The target is an F5/8 type C domain-containing protein from Entelegynae.

Target sequence: MIDLSSPLSGAQVVMASSNDAKFPPQNILDGKSDTFWTTTGLYPQTFVLTLSEAADVKTITIQSYNIKDLRIEKSTKENPVEFEDVIETGLESTEGTPQQKSFSPPLCEAKYLKFIIKSGYDHFCAVYKVVVNGISL

Starting nanobody, numbered sequentially along the chain: QVQLQESGGGLVQAGGSLRLSCTTSGFTSTTVGLSWFRQAPGEEREFVGRIYLLSGSTRYADSVKGRFTISRDNAKNTFYLQMNSLKTEDTAVYYCAAYVLTERTLYWGQGTQVTVSS

Folding the sequences together gives this model.
């Protein structure tokens, strides 16, 4: 089981729909518990990760604030194109605590993961951290 | 450090009105929500309503919608809970709380007692 989300191993956020300079998308992968990326516009809001290597993704964990409906897609291509569905789910309003949700998709080969925040409990959301673990192909 | 202090609680007859205050200090740009909760004896703490500090948007529990209103006075660093058409079921200790994104937690006030008599 490898950490596919480590920036030291080449994982990075390659696209985000919001880029507030105080809360940039790179905070999603920096491993710090007190940093976050914020949304700054209308839903849906999106970010795309490149994993450290193409792999069979076993777990995806997100720590967030205010996300309601979330969709995850994947791509195995050299570039972040031709995304396929992985999961669509709801997160509960936690009323004063961070959300934490883990996903264990069956057989999910990916180089890229796209996170689509379709809705939230207010006009903005925050993402503290995403962790992706899997097995080398 | 975020600090909060409630005031304005007391005894009121059913159908009456009361305004609670929450005086705040230590808010930063990452303090994003101010909420009201209440707790009746022997019950779990229950969400009442929230104001989101960046947008000014409000959200209320179904049990209080249309009767309670949250507002703020930035000059006084104070938030208000206006409670109208009070019912005996509204009897509780009322708390304000502020959420801080960087700390991933709520800061709580001490609470103020509201008693609604028939």
């Amino acid at each position: 089981m490898i950490d596919l989300s480590s920036p030291l191993s080449g994982a990075q956020v390659v696209m985000a729909s919001s880029n507030d300079a105080k809360f940039p998308p790179q905070n999603i992968l920096d491993g710090k518990s007190d940093t976050f990326w914020t949304t700054t516009g209308l839903y849906p809001q999106t970010f795309v990760l490149t994993l450290s290597e193409a792999a069979d993704v076993k777990t995806i964990t997100i720590q967030s604030y205010n996300i309601k409906d979330l969709r995850i897609e994947k791509s195995t291509k050299e570039n972040p194109v031709e995304f396929e569905d992985v999961i669509e789910t709801g997160l509960e309003s936690t009323e004063g605590t961070p959300q934490q949700k883990s996903f264990s998709p069956p057989l999910c080969e990916a180089k890229y993961l796209k996170f689509i925040i379709k809705s939230g409990y207010d006009h903005f959301c925050a993402v503290y951290k995403v962790v992706v673990n899997g097995i080398s192909l | 450090q975020v600090q909060l202090q409630e005031s304005g609680g007391g005894l009121v007859q059913a159908g009456g009105s009361l305004r609670l205050s929450c005086t705040t200090s230590g808010f930063t740009s990452t303090t994003v929500g101010l909420s009201w909760f209440r707790q009746a004896p022997g019950e779990e703490r229950e969400f009442v309503g929230r104001i989101y500090l960046l947008s000014g948007s409000t959200r209320y529990a179904d049990s209080v919608k249309g009767r309670f209103t949250i507002s703020r006075d930035n000059a006084k660093n104070t938030f208000y809970l206006q409670m109208n058409s009070l019912k005996t079921e509204d009897t509780a200790v009322y708390y304000c709380a502020a959420y801080v994104l960087t700390e991933r937690t709520l800061y709580w006030g001490q609470g103020t007692q509201v008693t609604v008599s028939s």

All structures and binding outcomes here are computed predictions, and none comes from an experiment.

## Positions 54 and 102

What happens with Leu54Glu in CDR2 and Thr102Ser in CDR3? The variant is predicted to bind more weakly than the starting design, which stays the current lead. Originally, Leu54 grazes the target's Phe124 and Thr102 rests against its Phe36. The variant cannot be placed reliably, so its contacts are unknown. A charge near one aromatic ring or a lost methyl group beside the other could be responsible.

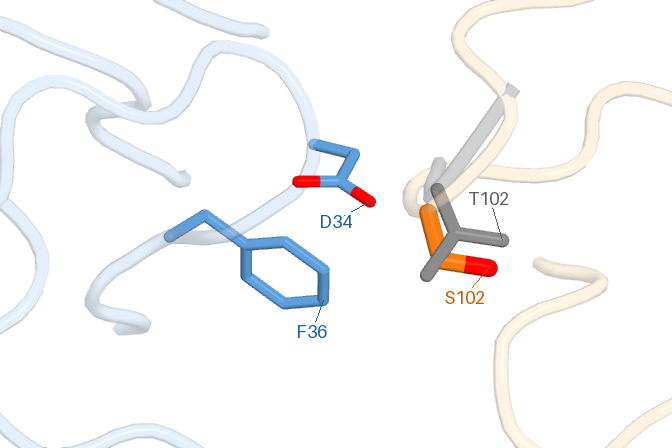
Thr102Ser is shown near target Asp34 and Phe36, with the old side chain gray, the new one orange and target residues blue. Throughout, dashed lines are the polar contacts of just the one model drawn; the discussion ignores those that don't recur across predictions.

## Positions 50 and 54

How does CDR2 respond to Arg50Lys with Leu54Gln? This pair is predicted to stabilize the complex, and both substitutions carry forward. Lys50 keeps the salt bridge to target Glu95 and adds hydrogen bonds to Ser93 and the Thr94 backbone in the same loop. Gln54 sits more fully against target Phe124 than leucine does. Either change could supply the gain.

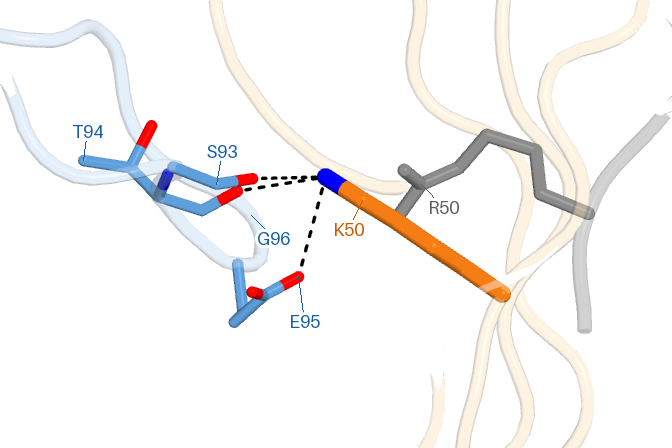
Arg50Lys is shown with target Ser93, Thr94, Glu95 and Gly96.

## Positions 50, 99 and 106

What if Lys50Arg accompanies Tyr99Phe and Leu106Gln in CDR3? Predicted binding weakens, and the current lead stands. Arg50 still pairs with target Glu95 but lacks lysine's hydrogen bonds to Ser93 and Thr94. Phe99 retains tyrosine's packing and also reaches target Pro98, which binder Arg104 stops touching. Residue 106 shifts from target Gly96 to Thr97. The cost cannot be assigned to any one substitution.

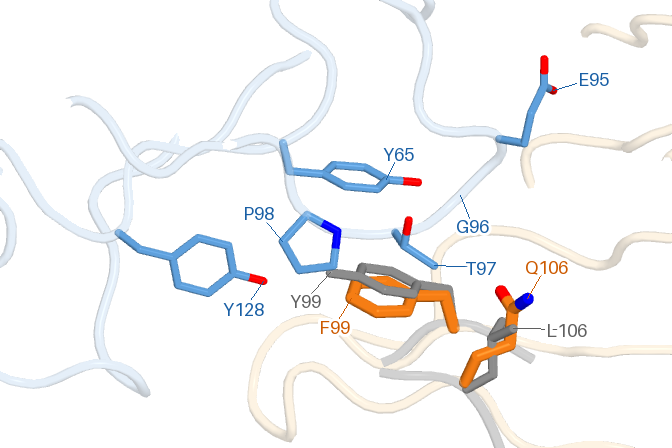
Tyr99Phe and Leu106Gln appear with target Tyr65, Tyr128 and the Glu95 to Pro98 loop.

## Positions 104 to 106

What do Arg104Lys, Thr105Phe and Leu106Ser do in CDR3? Together they are predicted to tighten binding, making this variant the current lead. Like arginine, Lys104 hydrogen-bonds to the target's Gln63 and Ser33 backbone and lies against its Pro98 and Tyr128. Residue 105 only brushes target Gly96 before and after, while Ser106 touches that glycine less than leucine does. Binder Thr30 also loses contact with target Phe23. These contacts do not explain the improvement.

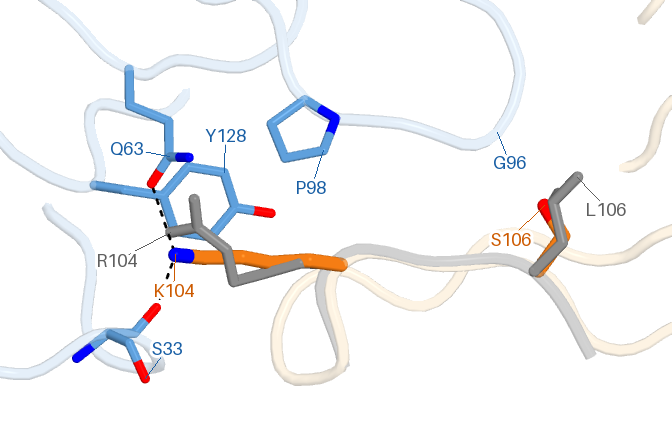
Arg104Lys and Leu106Ser appear with target Ser33, Gln63, Gly96, Pro98 and Tyr128.

## Positions 50 and 104

Suppose both lysines revert, through Lys50Arg and Lys104Arg: what follows? The reversion is predicted to destabilize the complex greatly, so the lysines stay. Arg104 makes much the same contacts as lysine. Arg50 hydrogen-bonds to target Ser93 and the Thr94 backbone but gives up the salt bridge and packing with Glu95. That loss may matter, although arginine does form the bridge in earlier designs, and neither substitution is tested alone.

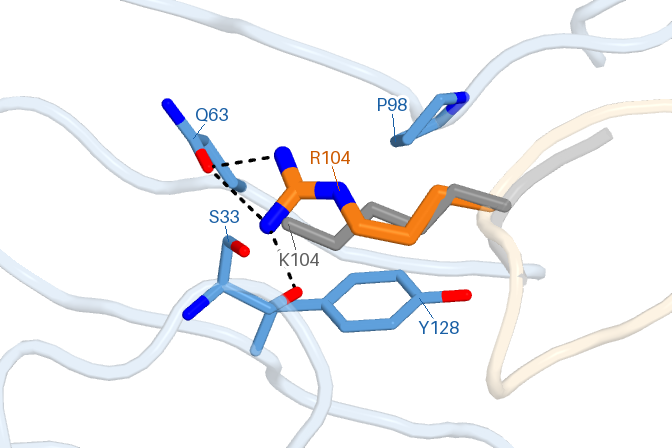
Lys104Arg is shown with target Ser33, Gln63, Pro98 and Tyr128.

## Aspartate at 33

What comes of adding a side chain in CDR1 with Gly33Asp? The nanobody is predicted to bind more tightly, and Asp33 joins the current lead. Glycine has no consistent target contact, whereas aspartate hydrogen-bonds to Tyr65 on a target strand. A short carboxylate is a good acceptor for a tyrosine hydroxyl, which plausibly explains the gain.

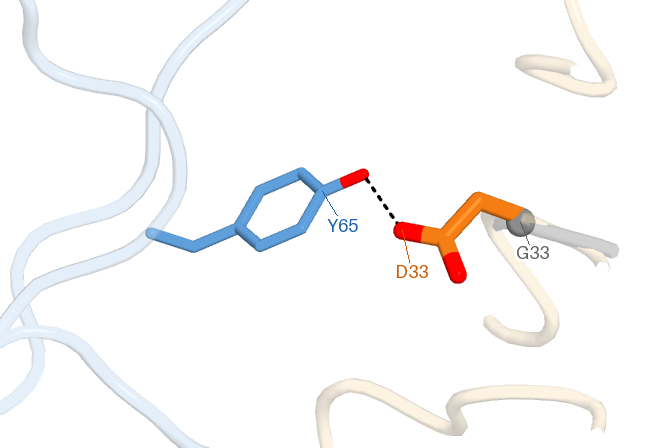
Gly33Asp is shown beside target Tyr65.

## Isoleucine at 50

How does Lys50Ile fare in CDR2? It is predicted to bind far more weakly and is dropped. Lys50 lies against target Glu95 and forms a salt bridge with it, while the variant has no dependable modelled position. A branched hydrocarbon offers neither lysine's reach nor its charge, probably leaving the glutamate less well paired.

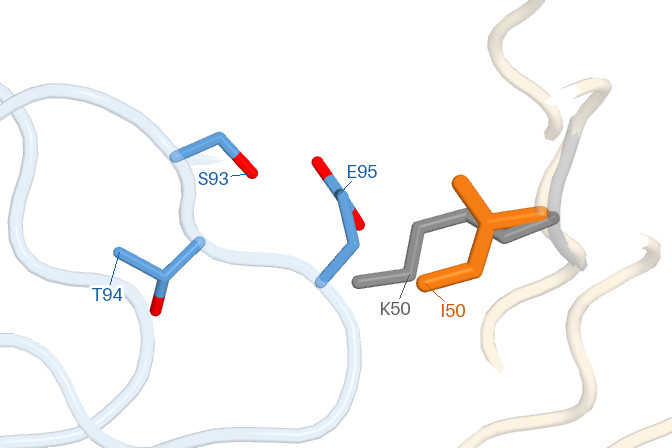
Lys50Ile is overlaid on the earlier design's pose, near target Ser93, Thr94 and Glu95.

## Positions 99 and 104

What about Tyr99Ser and Lys104Thr in CDR3? The prediction is a much less stable complex, so neither is kept. In the current lead, Tyr99 covers target Tyr65, Gly96 and Thr97 and hydrogen-bonds to Tyr128, while Lys104 spans target Ser33, Gln63 and Tyr128. The variant's placement is uncertain, but such short side chains seem unlikely to reach all those partners.

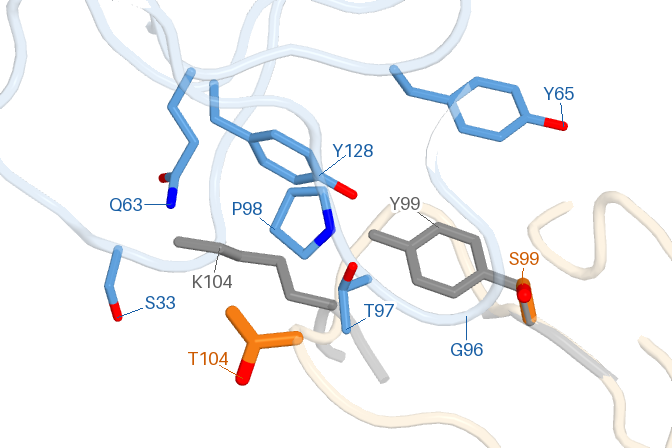
Tyr99Ser and Lys104Thr are overlaid on the earlier design's pose, among target residues including Ser33, Gln63, Tyr65 and Tyr128.

## Histidine at 57

What is the effect of Ser57His in CDR2? Predicted binding is essentially unchanged, and the current lead keeps serine. Ser57 skims target Asp122, and histidine only skims Asp122 and Tyr121. The position appears to be peripheral, with neither side chain contributing much.

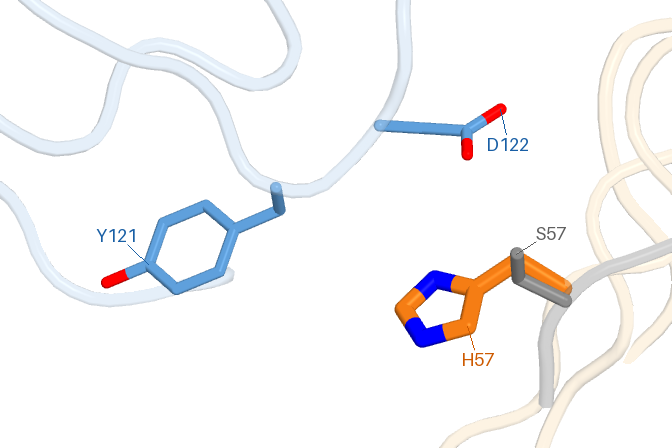
Ser57His is shown beside target Tyr121 and Asp122.

## Asparagine at 55

And Ser55Asn, in the same loop? This substitution is predicted to destabilize the complex sharply, so serine stays. Ser55 hydrogen-bonds to target Asp122 and nestles against His123. Asparagine retains those contacts and adds a hydrogen bond to His123, so the contacts alone leave the result unexplained. The larger amide may cost more in strain or desolvation than the bond repays.

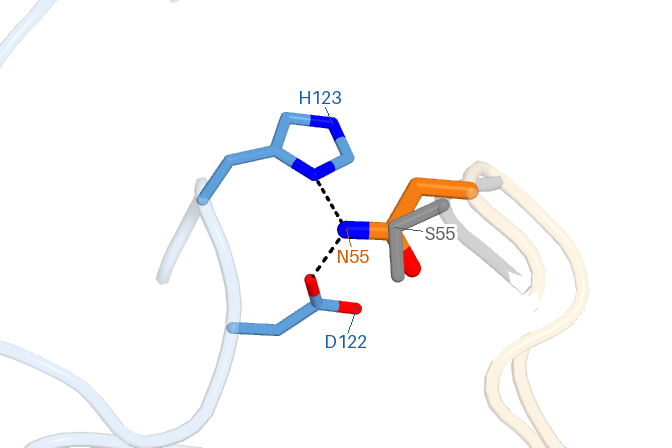
Ser55Asn is shown with target Asp122 and His123.

## Positions 33 and 54

What do aromatic rings bring, with Asp33Phe in CDR1 and Gln54Tyr in CDR2? Much weaker binding is predicted, and neither carries forward. Phe33 touches target Tyr65 but cannot hydrogen-bond to it. Residue 54 trades a glancing contact with target Phe124 for packing against His123. Binder Phe37 also loses target Glu95, and binder Tyr99 loses Tyr65, suggesting that the added bulk disturbs neighbouring contacts.

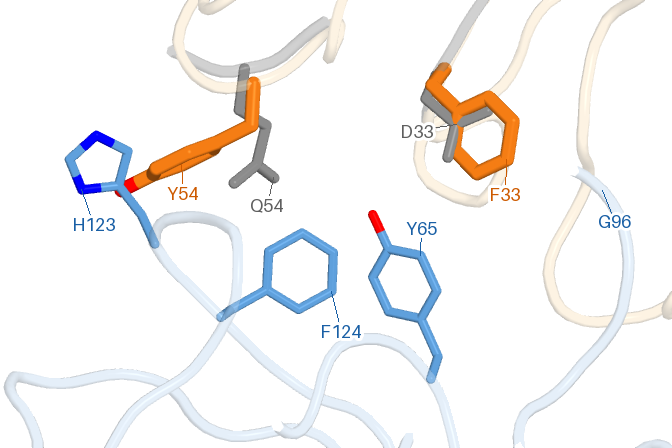
Asp33Phe and Gln54Tyr appear with target Tyr65, Gly96, His123 and Phe124.

## Arginine at 33

What if Asp33Arg reverses the charge in CDR1? It is predicted to destabilize the complex, and aspartate remains. Arg33 leaves target Tyr65 for a salt bridge with Glu95 and a hydrogen bond to the Thr94 backbone. Binder Lys50 gains a bond to target Ser93, but binder Arg59 loses its bridge to Glu95, and Tyr99 its bond to target Tyr128. The new arginine may be competing for a glutamate that already has partners.

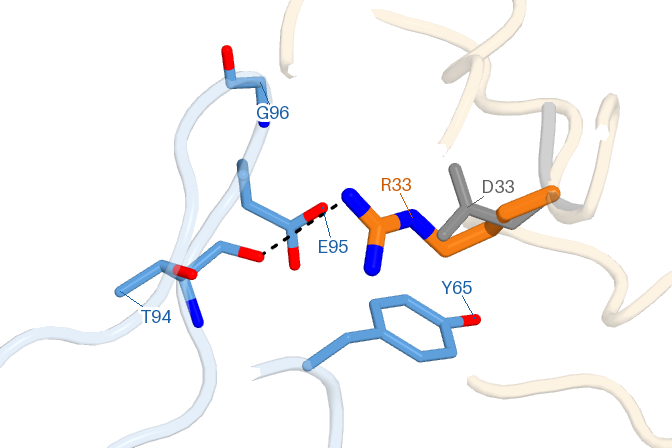
Asp33Arg is shown with target Tyr65, Thr94, Glu95 and Gly96.

## Histidine at 99

How does a different ring, Tyr99His, behave in CDR3? The variant is predicted to bind much more weakly and is set aside. Histidine keeps contact with target Thr97 but loses Tyr65, Gly96 and the hydrogen bond to Tyr128. Binder Lys104 also loses its bond to the target's Ser33 backbone and its packing against Tyr128. Tyrosine's longer reach may therefore help seat this part of CDR3.

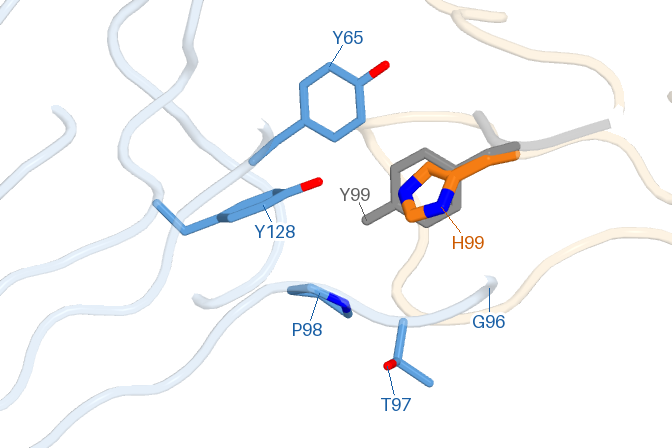
Tyr99His is shown with target Tyr65, Gly96, Thr97, Pro98 and Tyr128.

## Lysine at 52

Where does Tyr52Lys in CDR2 take us? It brings a large predicted loss of stability, leaving the current lead in place. Tyr52 leans on target Asp122. Lysine does too, and adds hydrogen bonds to target Tyr65 and Asn66, so the contacts do not account for the loss. Perhaps a rigid ring fills this space better than a flexible chain, whose charge finds no salt bridge.

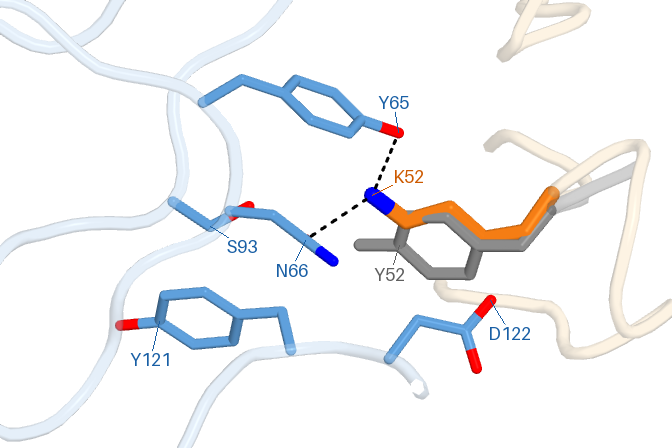
Tyr52Lys is shown with target Tyr65, Asn66, Ser93, Tyr121 and Asp122.

## Glutamate at 59

What does Arg59Glu do in CDR2? Binding is predicted to be far weaker, so arginine stays. Arg59 hydrogen-bonds to target Ser93 and forms a salt bridge with Glu95. No trustworthy arrangement emerges for the variant, but replacing that attraction with repulsion between glutamates is a likely cause.

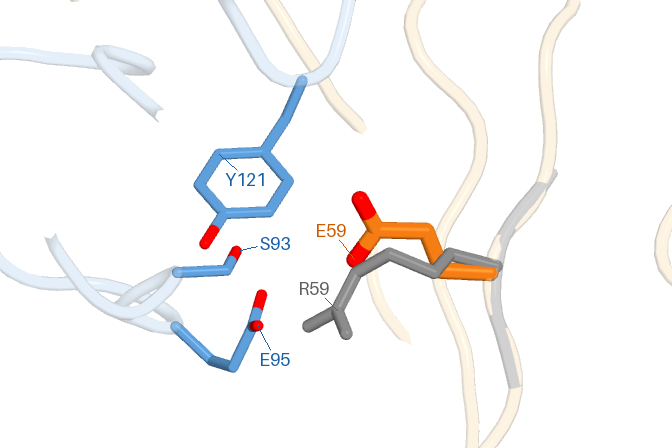
Arg59Glu is overlaid on the earlier design's pose, near target Ser93, Glu95 and Tyr121.

## What the predictions favor

The best design carries Gly33Asp, Arg50Lys, Leu54Gln, Arg104Lys, Thr105Phe and Leu106Ser. It is predicted to bind far more tightly than the start, with moderate confidence in its modelled interface.

Final sequence: QVQLQESGGGLVQAGGSLRLSCTTSGFTSTTVDLSWFRQAPGEEREFVGKIYLQSGSTRYADSVKGRFTISRDNAKNTFYLQMNSLKTEDTAVYYCAAYVLTEKFSYWGQGTQVTVSS

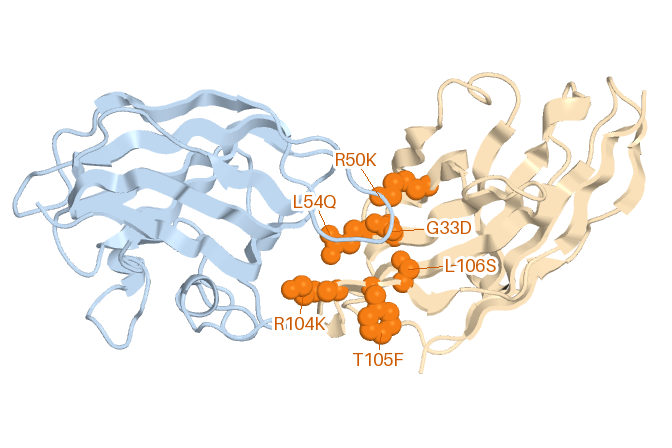
The whole final complex shows the target in pale blue and the binder in pale orange, with side chains that differ from the start as orange spheres.

Around target Glu95, the predictions favor positive charge from binder Lys50 and Arg59, alongside framework Phe37 and Phe47. At target Tyr65 and Tyr128, they favor a short acceptor, Asp33, and a full tyrosine at binder position 99. A long donor such as Lys104 reaches target Ser33 and Gln63, though that position never changes alone. Near target Asp122 and His123, the binder does best with aromatic Tyr52 and small Ser55. Binder Val32, Leu101 and Thr102 cover the target's aromatic Phe36, Tyr65 and Phe124, but their individual contributions are untested.

The predictions argue against removing the charge at binder position 50, reversing it at 59, placing a bulky or positive residue at 33, enlarging 55 to asparagine, or giving up either tyrosine at 52 and 99. An added hydrogen bond is not enough by itself to improve predicted binding.